Interviewer: The target is a bacterial dihydrofolate reductase: MIILVAAVAKNNVIGKENDLPWYLPEDLKRFKRLTTGKTVLMGRKTYDSIIRRLGKPLPNRKNVVVTRDANFKAPEGVEIYHSLDAALAKYGNEHLFVIGGGEIYRQTIDRADKLEITHVDQQIDGDAFFPEIDEKKWKKTEEEPHEGYTFVTYERN

The starting binder is a nanobody, numbered sequentially rather than by an antibody scheme: QVKLEESGGGSVQTGGSLRLTCAASGRTSDILGTGWFRQAPGKEREFVSGIYRGGALIGYADSVKGRFTISRDNAKNTVDLQMNSLKPEDTAIYYCAASDLELLTRSEETFDYWGQGTQVTVSS

In silico complex, binder last:
């Protein structure tokens, strides 16, 4: 099962490296609950951002990084794939959480089984974007409204 | 659990300097970011500065930029706030706060562990 997890602003922005003012405490706690003990898949830029903040990979999760850079190195326990297809073939039958960035979301959304989206009621400047969610392909199955944001689960039609 | 202890508070005249230290103990490997907040008499607690375990800056409040510097020492499990050019309006109880979340904001709701606070008093 391939699951995309993202917080998405009104203008489809999903991140900004230097400041994350639109991430909410409950969304951050939800992200940790969903992904702890699971496998997370990310691109190099997302991985580098995590290392810059934490000094280490995401704890208590199998970290899988997809990059075209043949010389990319990571600590023991982090798995590196140079093909998205190879990573999905290995981990796609588990609960695999795709956590970004924008290019990885774009390449995986058509192969995903579920989207766990936090819709944030703000427009925010940023340089990474989530692909449009085609409502003809994706059906909302759960909604949890909060002040200023809504958790939405999407499944395929 | 995580315990946080602030030190380095006290009284100083306008223009002086103080260095606050936040020391963490317990399950310190769970800490991914540390911040300083302050509360002046009759006011709400406000963000002062914060830093991730990896060294990336969460930020500085506009009122302290250029005067305060946050730093961390992961080997000692400490986070320091160097406060220079102190003003009477910097008078407050200063709280250390820590989080085990991988993404942090300047909001106190992202911080689950709190110290008891240390008084800073800046006289005219």
């Amino acid at each position: 099962m391939i699951i995309l997890v993202a917080a998405v602003a009104k203008n489809n922005v999903i991140g900004k490296e230097n400041d994350l003012p639109w991430y909410l405490p409950e969304d951050l706690k939800r992200f940790k609950r969903l992904t702890t003990g699971k496998t997370v898949l990310m691109g190099r830029k997302t991985y580098d951002s995590i290392i810059r903040r934490l000094g280490k990979p995401l704890p208590n999760r199998k970290n899988v990084v997809v990059t075209r850079d043949a010389n990319f190195k990571a600590p023991e326990g982090v798995e590196i794939y140079h093909s998205l297809d190879a990573a999905l073939a290995k981990y796609g039958n588990e609960h695999l959480f795709v956590i970004g960035g924008g290019e990885i979301y774009r390449q995986t959304i058509d192969r995903a089984d579920k989207l766990e989206i936090t819709h944030v009621d703000q427009q925010i400047d940023g340089d990474a974007f989530f692909p449009e969610i085609d409502e003809k392909k994706w059906k909302k199955t759960e909604e949890e409204p909060h002040e200023g944001y809504t958790f939405v689960t999407y499944e395929r039609n | 659990q995580v315990k946080l202890e602030e030190s380095g508070g006290g009284s100083v005249q306008t223009g002086g300097s103080l260095r606050l230290t936040c020391a963490a103990s317990g399950r310190t490997s769970d800490i991914l970011g540390t911040g300083w907040f302050r509360q002046a008499p009759g006011k709400e607690r406000e963000f002062v500065s914060g830093i991730y375990r990896g060294g990336a800056l969460i930020g500085y409040a506009d009122s302290v930029k250029g005067r305060f510097t946050i730093s961390r020492d992961n080997a000692k499990n400490t986070v320091d706030l160097q406060m220079n050019s102190l003003k009477p309006e910097d008078t407050a109880i200063y709280y250390c706060a820590a989080s085990d979340l991988e993404l942090l904001t300047r909001s106190e709701e992202t911080f689950d562990y709190w110290g008891q606070g240390t008084q800073v008093t800046v006289s005219s």

What is the site like?

Designer: Helices supply exposed hydrophobic residues, including the target's Pro25, Leu28 and Leu54, among the basic Lys29, Lys32, Arg52 and Arg53. Loops add Leu20, Tyr23 and the stretch from Gly55 to Asn60. The nanobody's CDR1 and CDR2 meet the region around target Leu54, while CDR3 reaches across to Tyr23 and Pro25. Every structure and effect on binding here is a computational prediction, not a measurement.

Interviewer: What does Y52A do in CDR2?

Designer: It is computed to be unfavorable. Binder Tyr52 rests against target Arg53, and with alanine there the complex has no reliable predicted arrangement. The starting design remains the parent, the best so far, on which each mutant is built.

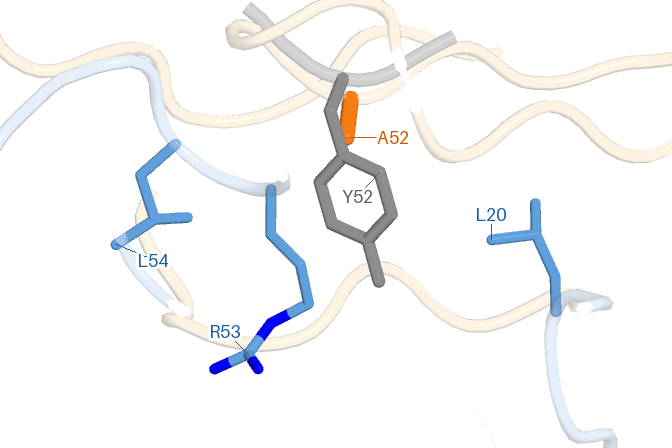
Y52A near target Leu20, Arg53 and Leu54, with the old side chain gray, the new one orange and target residues blue. Each close-up shows one of several predicted models, with close polar atoms joined by dashes; the description keeps to bonds found in a majority of the models.

Interviewer: And A56V, in the same loop?

Designer: Predicted affinity increases greatly. Alanine only grazes target Arg52 and Arg53, whereas valine packs against Arg52, probably using its extra methyl groups to reach the nonpolar part of that side chain. Binder Tyr52 and Arg53 also gain contact with target Leu54, and binder Arg53 hydrogen-bonds to the backbone of target Gly55. Binder Asp100 loses a backbone hydrogen bond to target Lys32, but CDR2 seems better seated. This mutant becomes the parent.

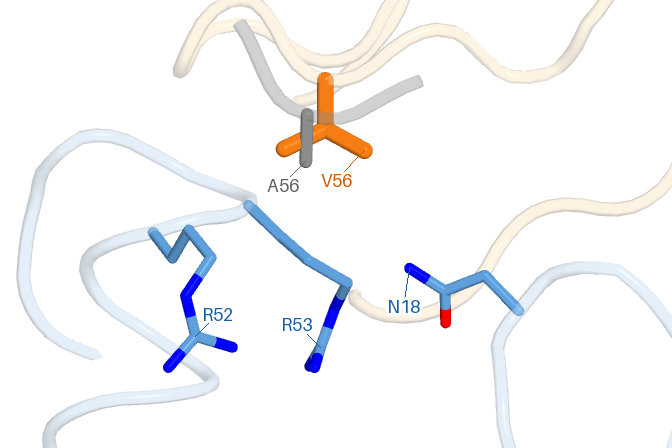
A56V beside target Asn18, Arg52 and Arg53.

Interviewer: What about R53W, also in CDR2?

Designer: There is a large decrease in predicted affinity. Binder Arg53 sits close to the like-charged target Lys56, but it also hydrogen-bonds to the backbone of target Leu54 and Gly55. Tryptophan packs against Gly55 and Lys56 without those bonds, and binder Val56 leaves target Arg52. New hydrogen bonds elsewhere apparently cannot compensate, which suggests that arginine's grip on the backbone outweighs the repulsion.

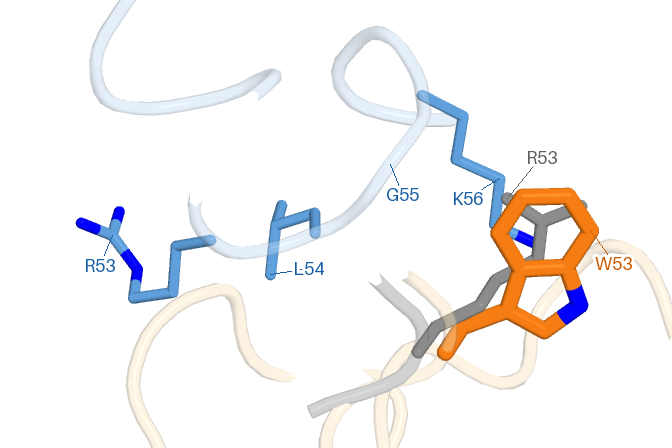
R53W with target Arg53, Leu54, Gly55 and Lys56.

Interviewer: How does L57V, further along CDR2, compare?

Designer: It is computed to be favorable, and the parent now carries it alongside A56V. Neither leucine nor valine touches the target consistently, so direct contacts do not explain the gain. Elsewhere, binder Asp30 gains a hydrogen bond to target Asn60, while binder Glu109 approaches the like-charged target Glu26. The effect may come indirectly, through loop shape.

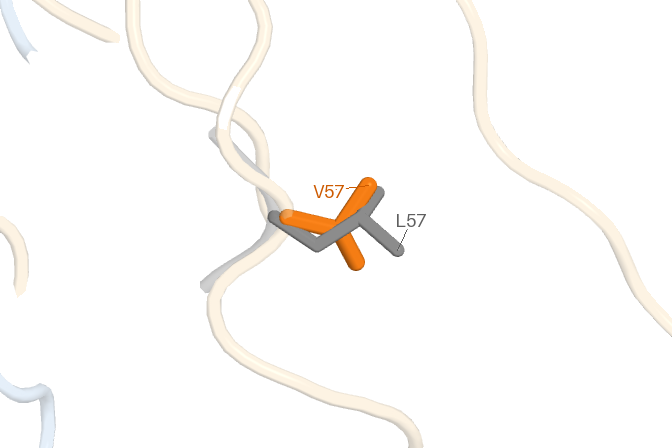
L57V, with no target residue close enough to be drawn.

Interviewer: What happens with S29Q in CDR1?

Designer: Predicted affinity is essentially unchanged, so the parent keeps serine. Both residues make a backbone hydrogen bond to target Lys56, and the longer side chain adds no contact.

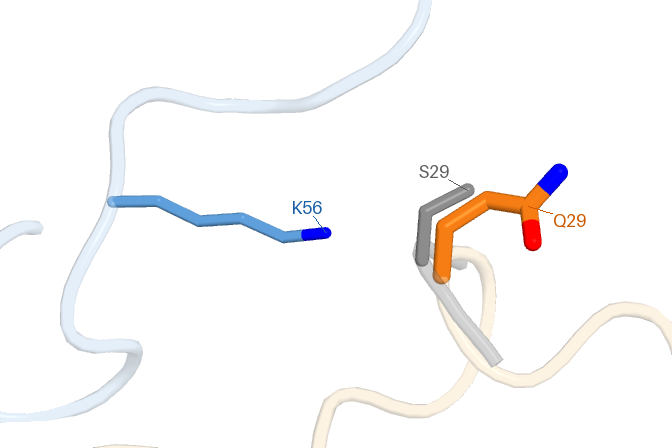
S29Q next to target Lys56.

Interviewer: And L103Y in CDR3?

Designer: Predicted affinity increases. In the parent, binder Leu103 lies against target Tyr23, Leu28 and Arg53. Tyrosine keeps these and also reaches target Leu20, so its broad ring probably fills this largely hydrophobic patch better. Neighboring binder Glu102 gives up contact with target Phe31 and forms a salt bridge with target Arg53. L103Y joins A56V and L57V in the parent.

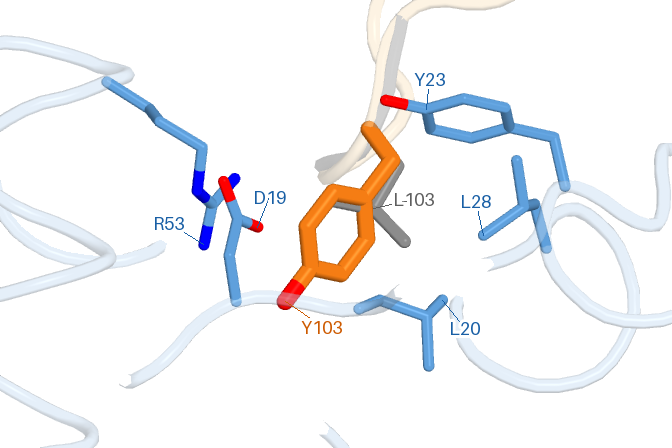
L103Y among target Asp19, Leu20, Tyr23, Leu28 and Arg53.

Interviewer: Back in CDR2, what does G54Q do?

Designer: The mutation is computed to be unfavorable. Binder Gly54 makes a backbone-to-backbone hydrogen bond with target Arg53. Glutamine preserves it and adds packing along the target from Arg52 to Gly55, but binder Arg53 loses its bond to the Gly55 backbone. A side chain here may crowd the close approach of the loops.

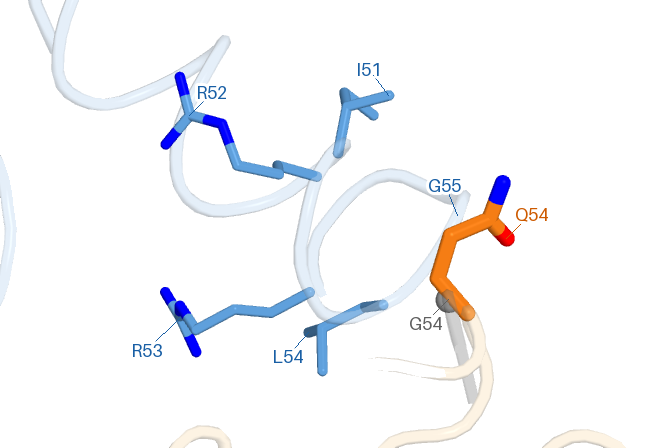
G54Q alongside target Ile51, Arg52, Arg53, Leu54 and Gly55.

Interviewer: How does L101I fare in CDR3?

Designer: Predicted affinity decreases. Binder Leu101 spans Leu28, Lys29 and Lys32 along a target helix, whereas isoleucine misses Lys32. The side chains are the same size, but isoleucine branches closer to the backbone, which seems to suit this surface less well.

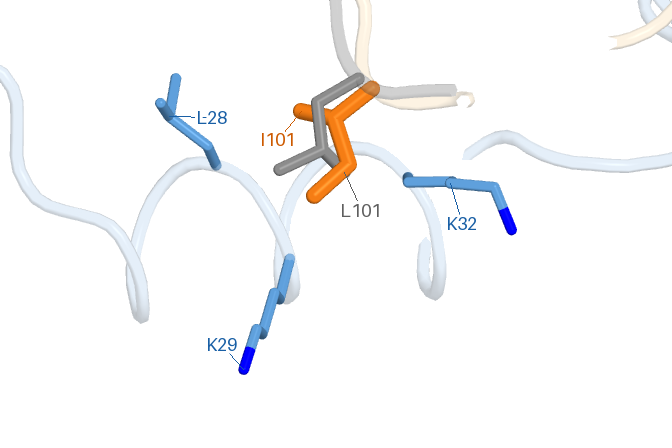
L101I against target Leu28, Lys29 and Lys32.

Interviewer: What about L32F in CDR1?

Designer: It is computed to be strongly unfavorable. Binder Leu32 rests on target Leu54 and Pro59. Phenylalanine keeps both and adds target Lys56, and CDR3 gains some contacts. However, binder Tyr52 loses target Leu54, and binder Arg53 loses its Gly55 hydrogen bond and its packing against Lys56. The larger ring plausibly disturbs how CDR2 sits.

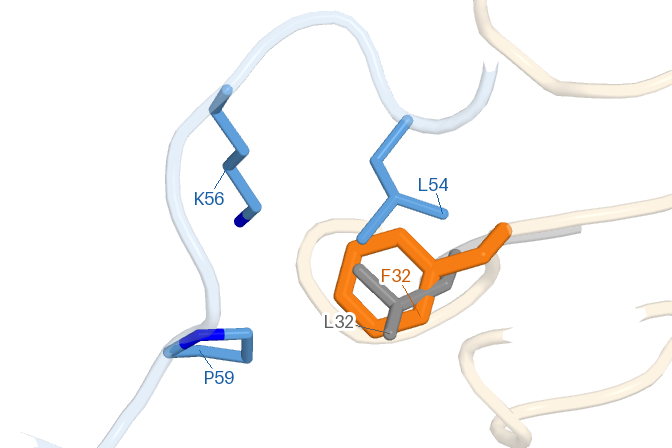
L32F with target Leu54, Lys56 and Pro59.

Interviewer: What does Y52I do to this parent?

Designer: Predicted affinity decreases sharply. Binder Tyr52 now packs against both Arg53 and Leu54 of the target, and isoleucine only brushes them. Binder Arg53 and Glu102 lose hydrogen bonds, to target Gly55 and Arg53 respectively, and binder Val56 comes off target Arg52. Binder Asp112 gains a salt bridge to target Lys32, but hydrophobicity alone seems insufficient at position 52.

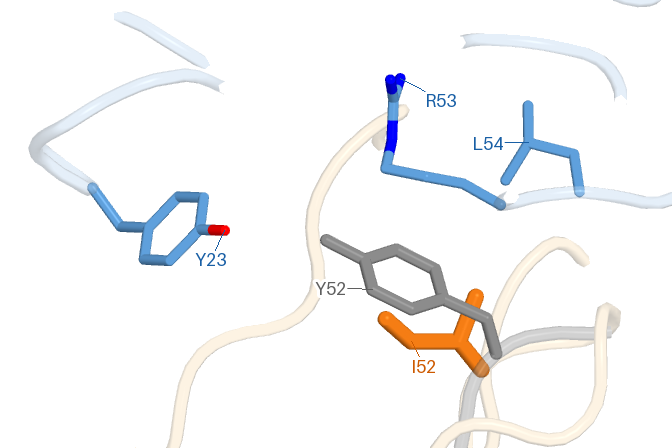
Y52I near target Tyr23, Arg53 and Leu54.

Interviewer: And Y52R?

Designer: That is computed to be highly unfavorable. No dependable binding arrangement emerges, so there are no new contacts to interpret. Replacing the ring with a flexible, positive side chain beside target Arg53 may both loosen the packing and add repulsion.

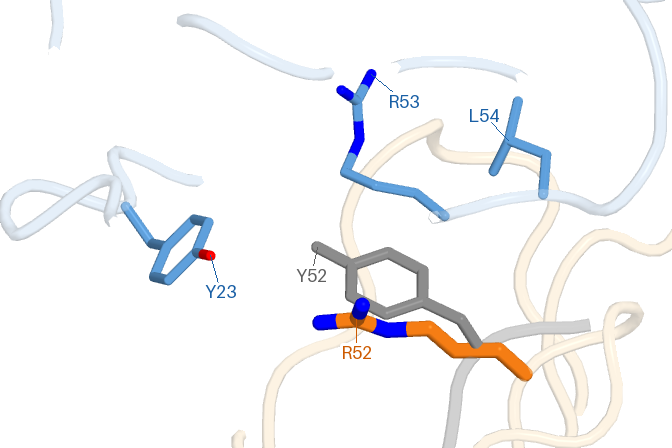
Y52R near target Tyr23, Arg53 and Leu54.

Interviewer: What about the opposite charge, Y52D?

Designer: The decrease in predicted affinity is again large. Aspartate touches target Arg53 without forming a salt bridge and does not reach target Leu54. Binder Arg53, Val56 and Glu102 lose the same contacts as with isoleucine. Complementary charge appears to be no substitute for the ring's shape.

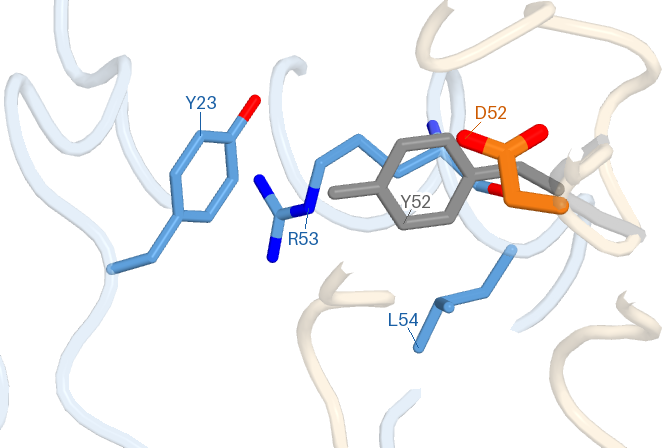
Y52D near target Tyr23, Arg53 and Leu54.

Interviewer: How does E102D compare in CDR3?

Designer: It is computed to be about neutral, and the parent keeps glutamate. The shorter aspartate retains the backbone hydrogen bond to target Arg53, loses the salt bridge to it, and packs against target Phe31 instead of Leu58. Either the changes offset each other or that salt bridge contributes little.

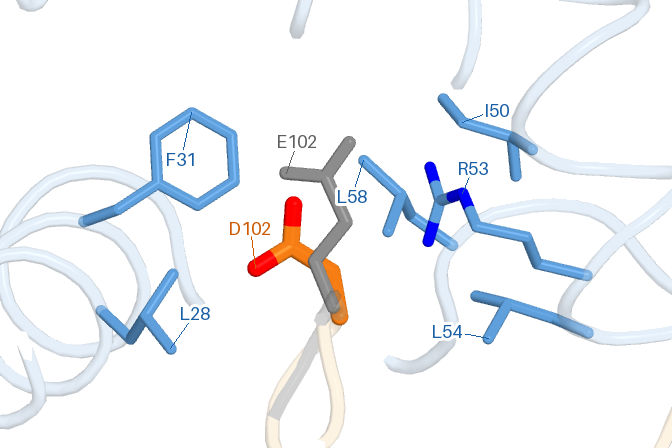
E102D among target Leu28, Phe31, Ile50, Arg53, Leu54 and Leu58.

Interviewer: What happens with G54H in CDR2?

Designer: Predicted affinity decreases substantially. In place of glycine's backbone pairing, histidine hydrogen-bonds to the backbone of target Arg52, Arg53 and Leu54 and packs against that turn. CDR3 gains contacts too. Yet binder Arg53 loses its hydrogen bond and packing with target Leu54, and binder Ser29 loses its bond to target Lys56. As with glutamine, the added bulk seems to come at the neighboring arginine's expense.

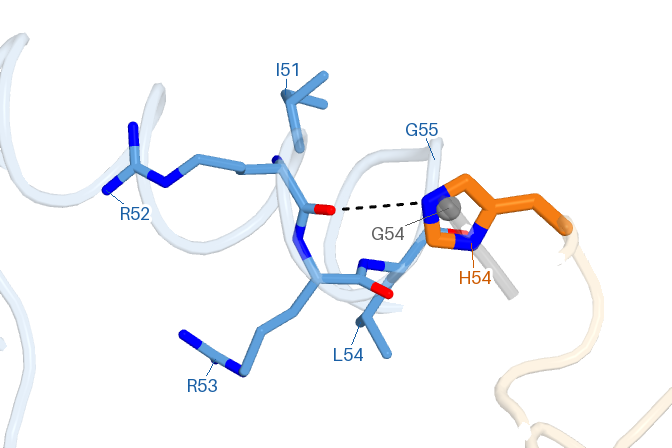
G54H alongside target Ile51, Arg52, Arg53, Leu54 and Gly55.

Interviewer: And S29N in CDR1?

Designer: Predicted affinity holds about level, and serine stays. The backbone hydrogen bond to target Lys56 persists, as it does with glutamine, so it seems indifferent to which of these polar side chains is present.

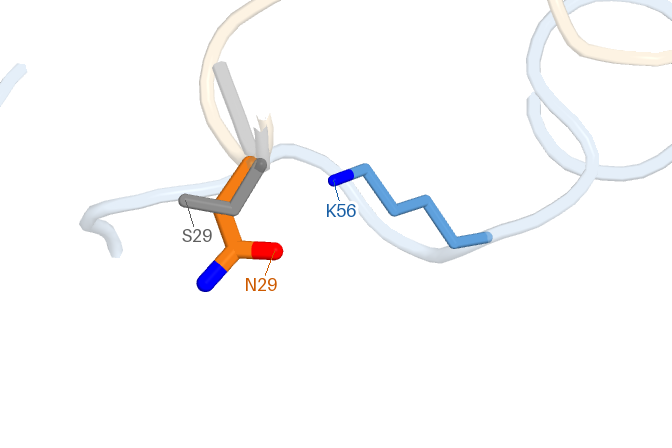
S29N next to target Lys56.

Interviewer: What does L104S do in CDR3?

Designer: It is computed to be very unfavorable. Binder Leu104 only skims target Tyr23, and serine makes no lasting contact, a difference too small to explain the result. Binder Tyr52 also loses target Leu54, and binder Glu102 loses its salt bridge to target Arg53. Leucine may support the binder's loops from within.

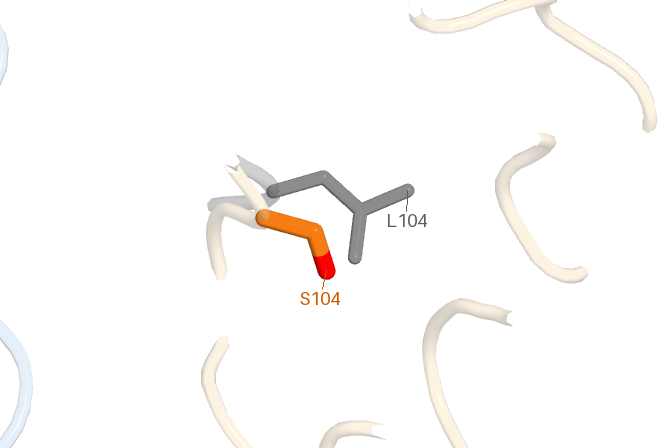
L104S, with no target residue close enough to be drawn.

Interviewer: And L104I?

Designer: Predicted affinity decreases, though less than with serine. Isoleucine also makes no consistent target contact, but those Tyr52 and Glu102 interactions survive. The contacts leave the loss unexplained, although both mutants fit a structural role that calls for leucine's shape as well as its hydrophobicity.

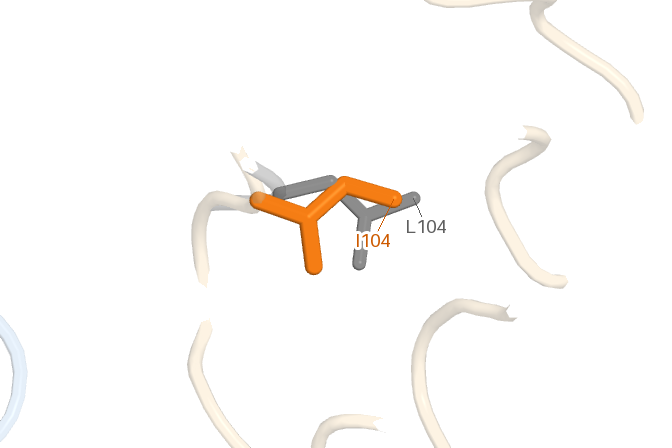
L104I, with no target residue close enough to be drawn.

Interviewer: What about Y52F in CDR2?

Designer: It is computed to be unfavorable, though less so than isoleucine, arginine or aspartate in this parent. Phenylalanine still packs against target Arg53 but loses Leu54, and binder Glu102 shifts from target Leu58 to Phe31. The ring seems to provide much of tyrosine's contribution, with the hydroxyl perhaps helping to position it.

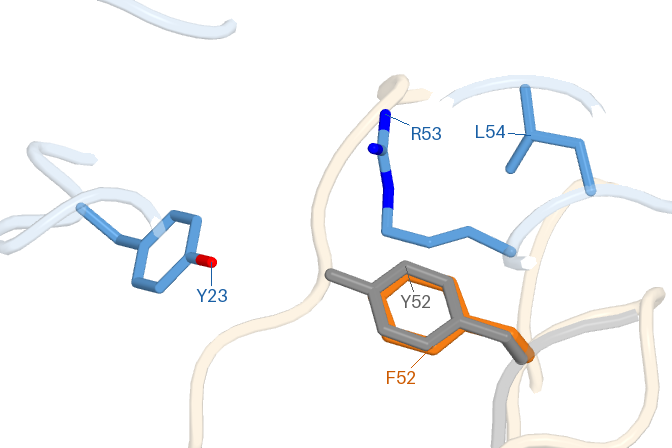
Y52F near target Tyr23, Arg53 and Leu54.

Interviewer: Which design comes out best overall?

Designer: The parent carrying A56V, L57V and L103Y, which has a confidently modelled interface and much higher predicted affinity than the start. Its sequence is: QVKLEESGGGSVQTGGSLRLTCAASGRTSDILGTGWFRQAPGKEREFVSGIYRGGVVIGYADSVKGRFTISRDNAKNTVDLQMNSLKPEDTAIYYCAASDLEYLTRSEETFDYWGQGTQVTVSS

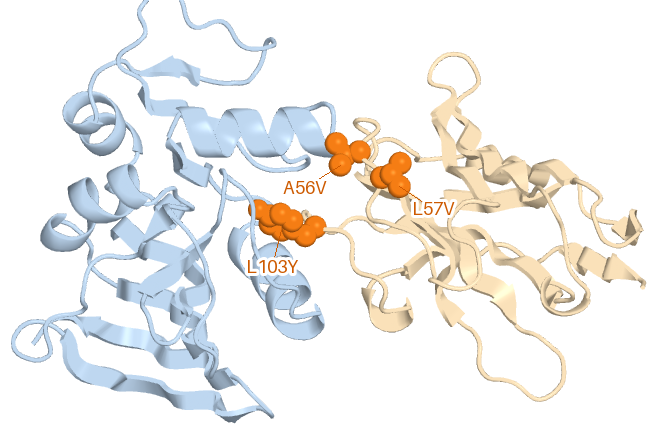
The whole final complex, with the target pale blue, the binder pale orange and the side chains that differ from the start as orange spheres.

Interviewer: So what does this target want from a binder?

Designer: The predictions favor a close fit around the target's Arg52 to Lys56 stretch. On the binder, that means tyrosine at 52 for packing, arginine at 53 for hydrogen bonds to the target backbone, glycine at 54 to leave room, valine at 56 against target Arg52, and leucine at 32 against target Leu54 and Pro59.

In CDR3, they favor leucine at 101 along the target helix and tyrosine at 103 in the patch formed by target Leu20, Tyr23 and Leu28. Binder Val57 and Leu104 are preferred despite little or no direct contact. Position 29 tolerates serine, asparagine or glutamine, and 102 accepts either acidic residue.

The predictions argue against replacing binder Tyr52, adding bulk at 32 or 54, trading binder Arg53 for tryptophan, or swapping the leucines at 101 and 104 even for isoleucine. Extra contacts tend to be unfavorable when they cost CDR2 its existing hold on the target backbone.